User: The target is the hydrogenase 3 maturation endopeptidase HyCI from Caminibacter mediatlanticus: MKKALLVVGNPLKGDDSVAIKLGEMIEKLEGWRVFFGNDTPEDEVFKLKKYSPDLVVVADAVIGIEGAEFLSLQKDANYLYSTHNIPLYLIIEFIKEFCDNVLFLGIGVDEKNLGKITFEISNKALNSLNEAFNKLNDSF

The starting design is an 86-residue minibinder: NAREEVEEEKEDNEEFLERVYEKIVKVIEKILEKHRQSKGNTDEETNRAFQLIEELIRIYGRMLIAFPEFDKLAEEEAELEEEEKQ

Predicted structure:
Amino acid sequence: MKKALLVVGNPLKGDDSVAIKLGEMIEKLEGWRVFFGNDTPEDEVFKLKKYSPDLVVVADAVIGIEGAEFLSLQKDANYLYSTHNIPLYLIIEFIKEFCDNVLFLGIGVDEKNLGKITFEISNKALNSLNEAFNKLNDSF
Amino acid sequence: NAREEVEEEKEDNEEFLERVYEKIVKVIEKILEKHRQSKGNTDEETNRAFQLIEELIRIYGRMLIAFPEFDKLAEEEAELEEEEKQ
Repeated sequence: MKKALLVVGNPLKGDDSVAIKLGEMIEKLEGWRVFFGNDTPEDEVFKLKKYSPDLVVVADAVIGIEGAEFLSLQKDANYLYSTHNIPLYLIIEFIKEFCDNVLFLGIGVDEKNLGKITFEISNKALNSLNEAFNKLNDSF
Repeated sequence: NAREEVEEEKEDNEEFLERVYEKIVKVIEKILEKHRQSKGNTDEETNRAFQLIEELIRIYGRMLIAFPEFDKLAEEEAELEEEEKQ
């Protein structure tokens, strides 16, 4: 079973780096191939297609949740209007053309720490990151 | 079926890119239709709609650059330019 993790965010902007940090942790494990999409995840789509994964998990920071959850981007109201929501939905639709099993993992962050230029993340994001890691390490 | 496996992969990627284009165009059409049907649009709502369309076009452009055959075409153009100097 080929498992791929596509992480989206900005490593220099506080809690917006949380999915990138997840990718760095998961990359050390066997059984996952990590694709670092950063702020241009569309750049990774052909690489994903060539890898031909059986499962793709797309991970990004979200506002309005605690911890980490598998979510639907199409209709979940409050975080659908983040700056990346509609493009990320399309990226997922592109991936679905070649992968039947595509999941979105939302990692809860502190909105106040999204715009800060820092490598540090909030305690809320750190707790969510650990939960996200456990979900990927334990569930697949 | 006389085609090479490499040619089949290129055709598959081209068909995939066509489907990507179709999905992007469909979303742009929905954005424009929703904007046209809304009454009393503010300047901010209009700017937001066009900003989203610009981002979608940028996404397609980046996928064209990432398309596996794009780098190969650029290499062929560079080789032809060098041959013309000789």

Where does it sit on the target?

Model: Two binder helices cover a hydrophobic patch around target F46, L90 and F94. Helix 1 contributes F16, V20, I24 and V27, and helix 2 adds L56, I59, M63 and F67. Salt bridges line the rim, including binder K23 with target E97 and binder R62 with target E42 and D43. All the structures and outcomes here are computed predictions, with no measurement behind them.

User: What does N13E/L56V/M63W/P68M do?

Model: It scores far below the start and is dropped. Originally, binder N13 hydrogen-bonds to target K49, L56 touches target L90, and M63 nestles against target E42, V45, F46 and F94, while P68 has no stable contact. The mutant cannot be placed reliably on the target. Tryptophan may be too bulky for the methionine's space, but its effect is not isolated.

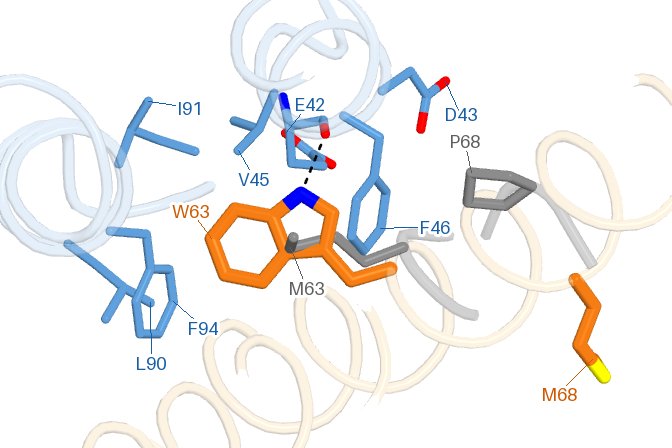
Binder M63W/P68M with target E42, V45, F46 and F94, showing old side chains in gray, new ones in orange and target residues in blue. These views use one predicted model apiece and draw its polar contacts as dashes; the text follows the consensus of the predictions, so the two can differ.

User: How about K23F/I24L/R62K/F67I?

Model: Predicted binding is greatly reduced, so the start stays. Binder F23 reaches target L90 but gives up the lysine's salt bridge to target E97. L24 and I67 keep their partners, and K62 still pairs with target E42 and D43. Elsewhere, binder M63 loses target E42 and V45. The missing charge pair and looser packing could both contribute.

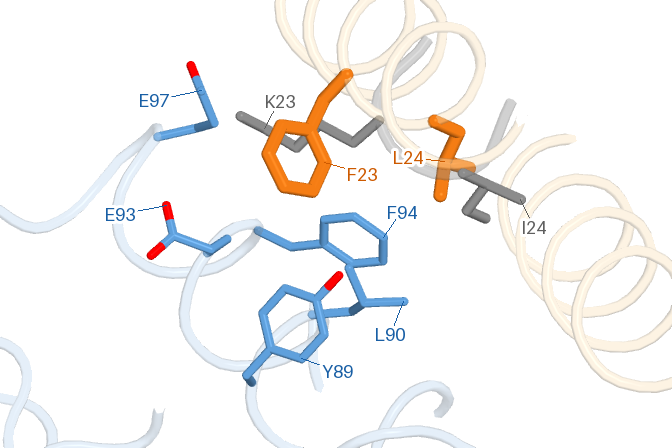
Binder K23F/I24L beside target L90, E93, F94 and E97.

User: And R19K/V27F/K30R/F70Y?

Model: This mutant scores above the start and becomes the best design so far. Where binder V27 touches only target L90, the larger F27 spreads across target K75, I86, Y89 and L90. Two idle positions also join in: R30 forms a salt bridge with target D76, despite the like charge of target K75 nearby, and Y70 rests against target K50. K19 preserves the bridge to target E97. The wider footprint plausibly explains the gain, though no single mutation can take the credit.

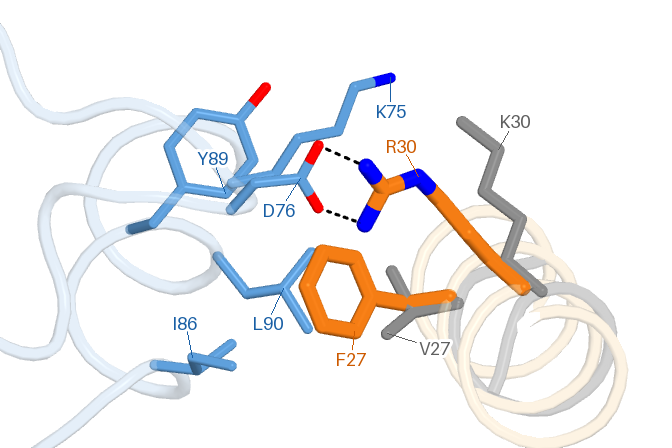
Binder V27F/K30R with target K75, D76, I86, Y89 and L90.

User: Building on that, what happens with F16L/K23R?

Model: The pair is expected to hurt badly and is not kept. Binder F16 lies among target V45, F46, K49, F94, E97 and F98, and the smaller leucine no longer reaches V45 or F94. R23 retains the salt bridge to target E97, but the binder shifts and its D12 loses the bridge to target K49. This suggests that the aromatic ring helps seat helix 1.

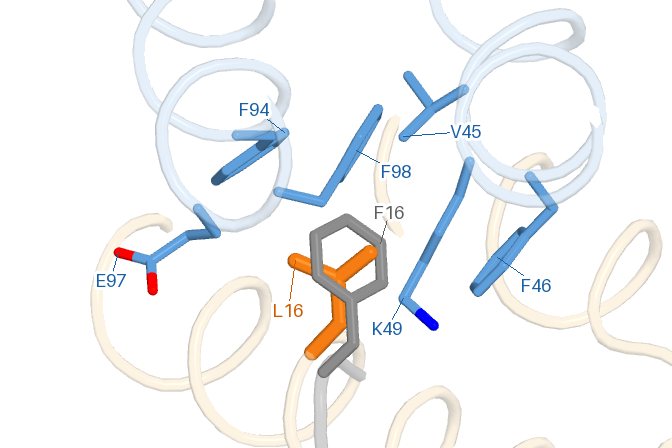
Binder F16L among target V45, F46, K49, F94, E97 and F98.

User: What about I59L/P68V?

Model: Predicted binding is improved, and both mutations carry forward. Binder position 59 keeps target E42 and trades target P87 for L90 and F94, while binder L17 and A66 gain contact with target F46. Leucine branches farther from the backbone than isoleucine, which may suit this hydrophobic surface. Position 68 has no lasting contact either way, although replacing proline could steady helix 2.

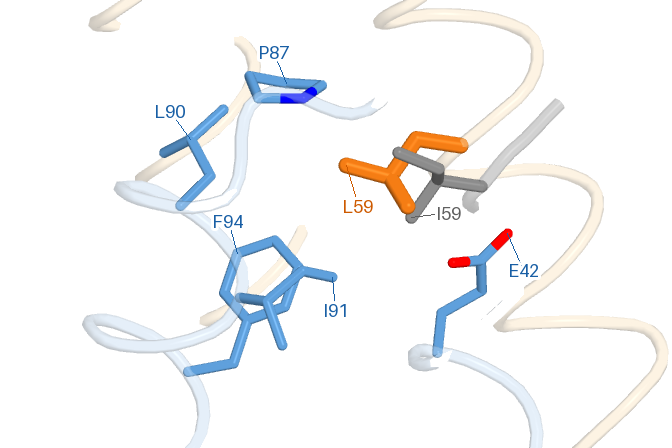
Binder I59L near target E42, P87, L90, I91 and F94.

User: How does F16Q/F27E/R62K/A66Y fare?

Model: It scores far below the best design so far and is discarded. No dependable binding arrangement emerges, so its contacts are unknown. Polar side chains replace both the F16 ring, beside target F46 and F94, and the F27 ring, on target Y89 and L90. Lost hydrophobic packing is a likely cause, but the changes at binder 62, by target E42, and 66, by target F46, may matter too.

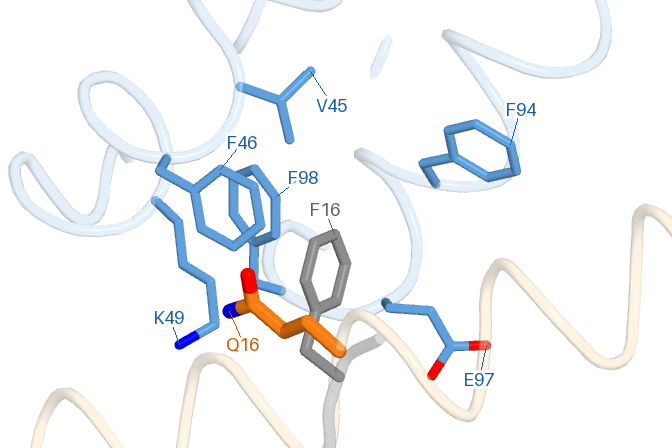
Binder F16Q, laid onto the earlier design's pose, with target V45, F46, F94 and F98.

User: What comes of E9N/R30L/K34F/Y70H?

Model: Predicted binding is reduced, so these are left out. Binder R30 and K34 hydrogen-bond to the target backbone at K75 and D76 respectively, and R30 also pairs with that aspartate's charge. Leucine and phenylalanine side chains can do neither, and both lose the loop. N9 drops a faint contact with target K50, while H70 keeps target F46 and exchanges K47 for K50. Releasing the loop at both positions may be the cost.

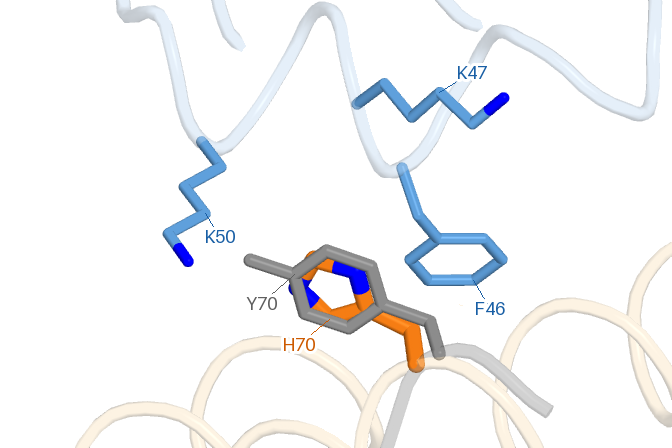
Binder Y70H beside target F46, K47 and K50.

User: And E9Q/F16D/F27E/R30T?

Model: This set is expected to hurt severely and is rejected. Binder D16 gains a salt bridge to target K49, but sheds most of the ring's packing and sits near the like-charged target E97. E27 pairs with target K75 instead of covering Y89 and L90, T30 leaves the loop, and Q9 changes little. Binder K23 and I24 also lose target F94. The new charge pairs apparently cannot make up for so much lost packing.

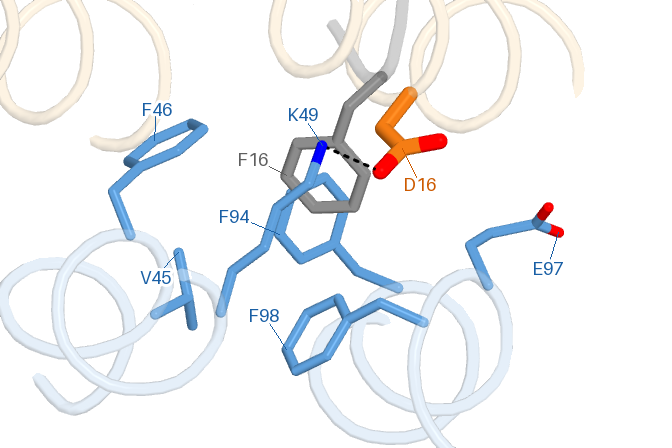
Binder F16D with target F46, K49, F94 and E97.

User: What does L59K/F67L give?

Model: A mutant that scores far below the best design so far, which stands. Binder K59 forms a salt bridge with target E42 but abandons target L90 and F94. L67 still touches target F46, though binder A66 no longer does, and R30 loses its bridge to target D76. Position 59 probably needs a nonpolar side chain, with the caveat that F67L comes along with it.

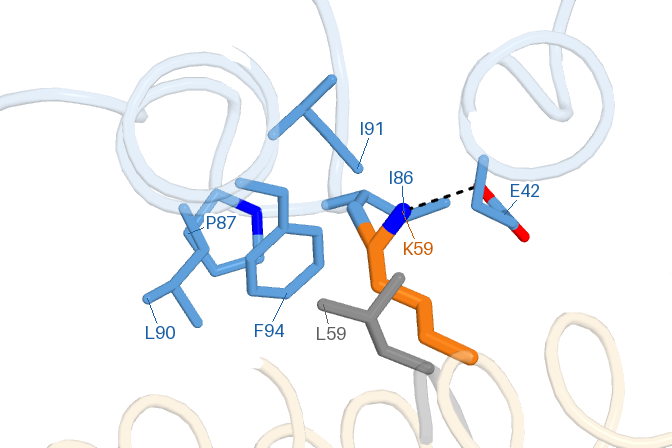
Binder L59K near target E42, I86, L90 and F94.

User: How about R30E/E55A?

Model: Predicted binding is essentially unchanged, and the pair is not adopted. Binder R30 pairs with target D76, whereas E30 pairs with the neighboring K75. Because this loop offers both charges, it seems able to accommodate either. Binder E55 only grazes target N85, so alanine has little to lose there.

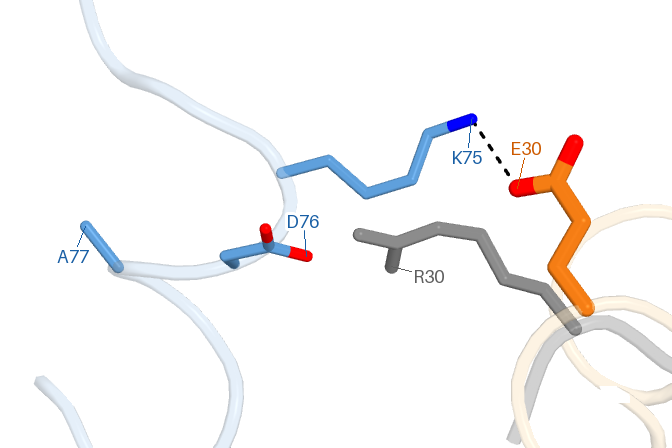
Binder R30E beside target K75, D76 and A77.

User: What is the effect of R62K/E82V?

Model: It scores below the best design so far and is set aside. Binder K62 keeps the arginine's salt bridge to target E42, and position 82 has no stable contact before or after. Binder M63 loses target E42 and F94, but there are gains elsewhere, including a bridge from binder K23 to target E93. These mixed changes do not clearly explain the decline.

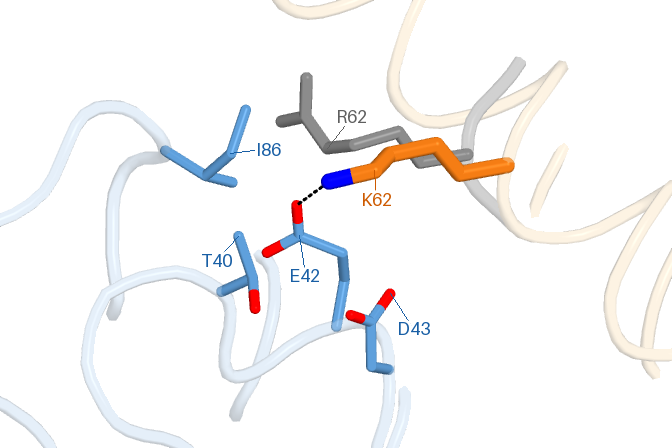
Binder R62K with target T40, E42, D43 and I86.

User: And F27L/E69R?

Model: Together they are expected neither to help nor to hurt much, so F27 and E69 remain. Binder L27 holds target L90 while losing the ring's contact with target Y89, and position 69 stays out of the interface. A sizable hydrophobic side chain at 27 may be enough, aromatic or not.

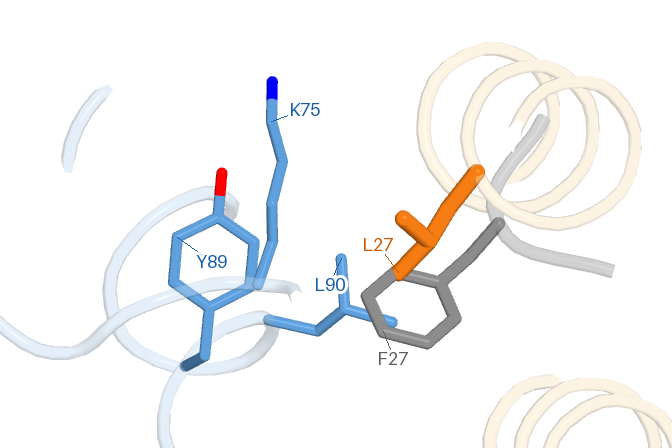
Binder F27L near target K75, Y89 and L90.

User: What happens with L17Y/M63L?

Model: Predicted binding is sharply reduced, and neither is retained. Binder Y17 loses the leucine's contact with target F46. L63 touches only that residue, whereas methionine also reaches target E42, V45 and F94. The binder moves, and its F27 slips off target Y89. Methionine's long, flexible chain may fit where a branched one cannot, or the larger tyrosine may displace the helices.

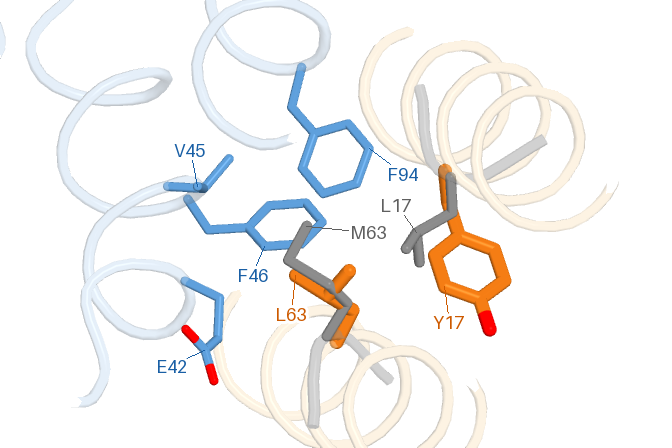
Binder L17Y/M63L with target E42, V45, F46 and F94.

User: How does L17P/R30M compare?

Model: It scores far below the best design so far and goes no further. Binder L17 normally rests on target F46 and R30 engages target K75 and D76, but the mutant has no trustworthy placement. Proline lacks the backbone hydrogen-bond donor a helix needs and may disrupt helix 1, while methionine removes the charge facing the loop.

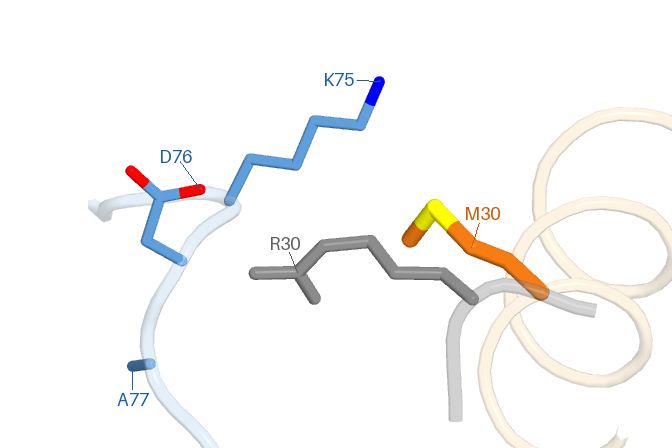
Binder R30M, superimposed on the earlier design's pose, with target K75, D76 and A77.

User: What about L56A/R62K?

Model: This pair is expected to help, making it the best design so far. Binder L56 leans on target P87, whereas A56 just brushes target L90. K62 touches target E42 without the arginine's salt bridge, and binder L59 loses that glutamate. Meanwhile, binder K23 and K34 gain bridges to target E93 and D76 respectively. Since R62K also appears in mutants that score lower, the smaller residue at 56 may be letting the helices settle differently, but nothing isolates it.

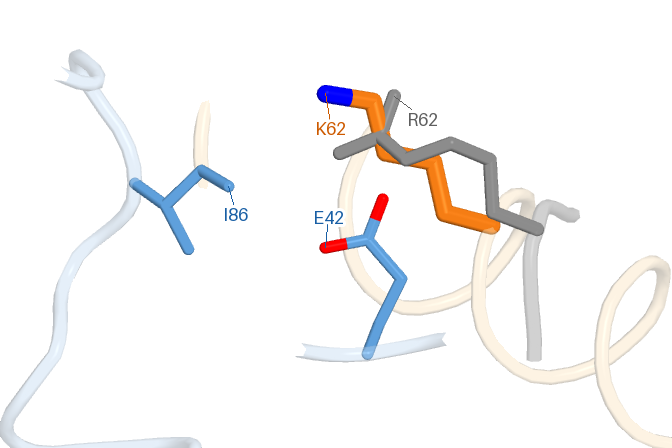
Binder R62K beside target E42 and I86.

User: And R48D/E55Q?

Model: The mutant scores about level with the best design so far, so it is not taken up. Binder position 48 has no persistent target contact with either charge. Q55 lies against target N85 and P87 just as glutamate does, suggesting that this contact does not need a charge.

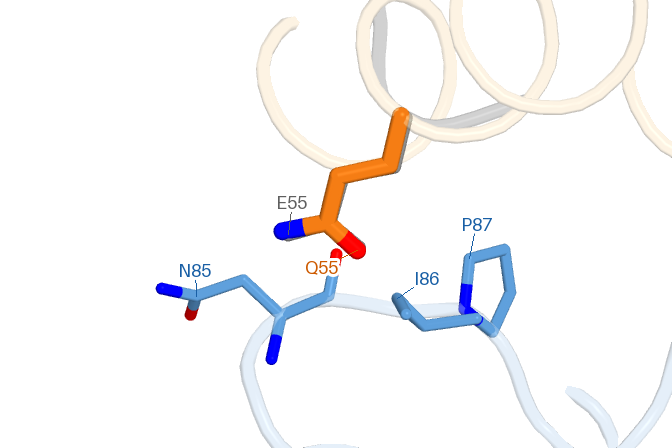
Binder E55Q near target N85, I86 and P87.

User: Which design is best overall?

Model: The one carrying R19K/V27F/K30R/L56A/I59L/R62K/P68V/F70Y, which scores far above the start and has a confidently predicted interface: NAREEVEEEKEDNEEFLEKVYEKIVKFIERILEKHRQSKGNTDEETNRAFQLIEEAIRLYGKMLIAFVEYDKLAEEEAELEEEEKQ

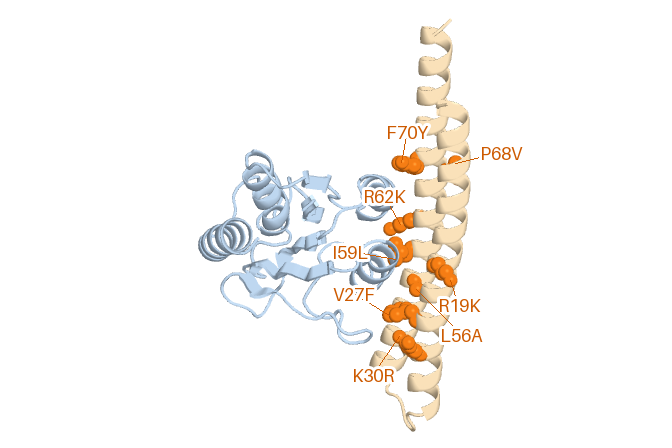
The whole final complex, with the target in pale blue, the binder in pale orange and side chains that differ from the start as orange spheres.

User: So what does this target want from a binder?

Model: The predictions favor close hydrophobic coverage of target F46, L90 and F94. On the binder, that means an aromatic F16, a flexible M63, leucines at 17 and 59, and phenylalanine or leucine at 27, supported by V20, I24, A66, F67 and Y70. Position 56 can be small.

Around the rim, they favor charged partners: binder D12 for target K49, K23 for target E93 and E97, and K34 for target D76. Binder position 30 appears to accept either charge, and 55 is tolerant.

Because the mutations come in groups, these preferences are inferences. The predictions argue against shrinking binder F16, putting bulky or branched residues at 63, placing proline or tyrosine at 17, and making both 30 and 34 nonpolar. Above all, they disfavor polar or charged side chains at binder 16, 27 and 59, even when these form new salt bridges.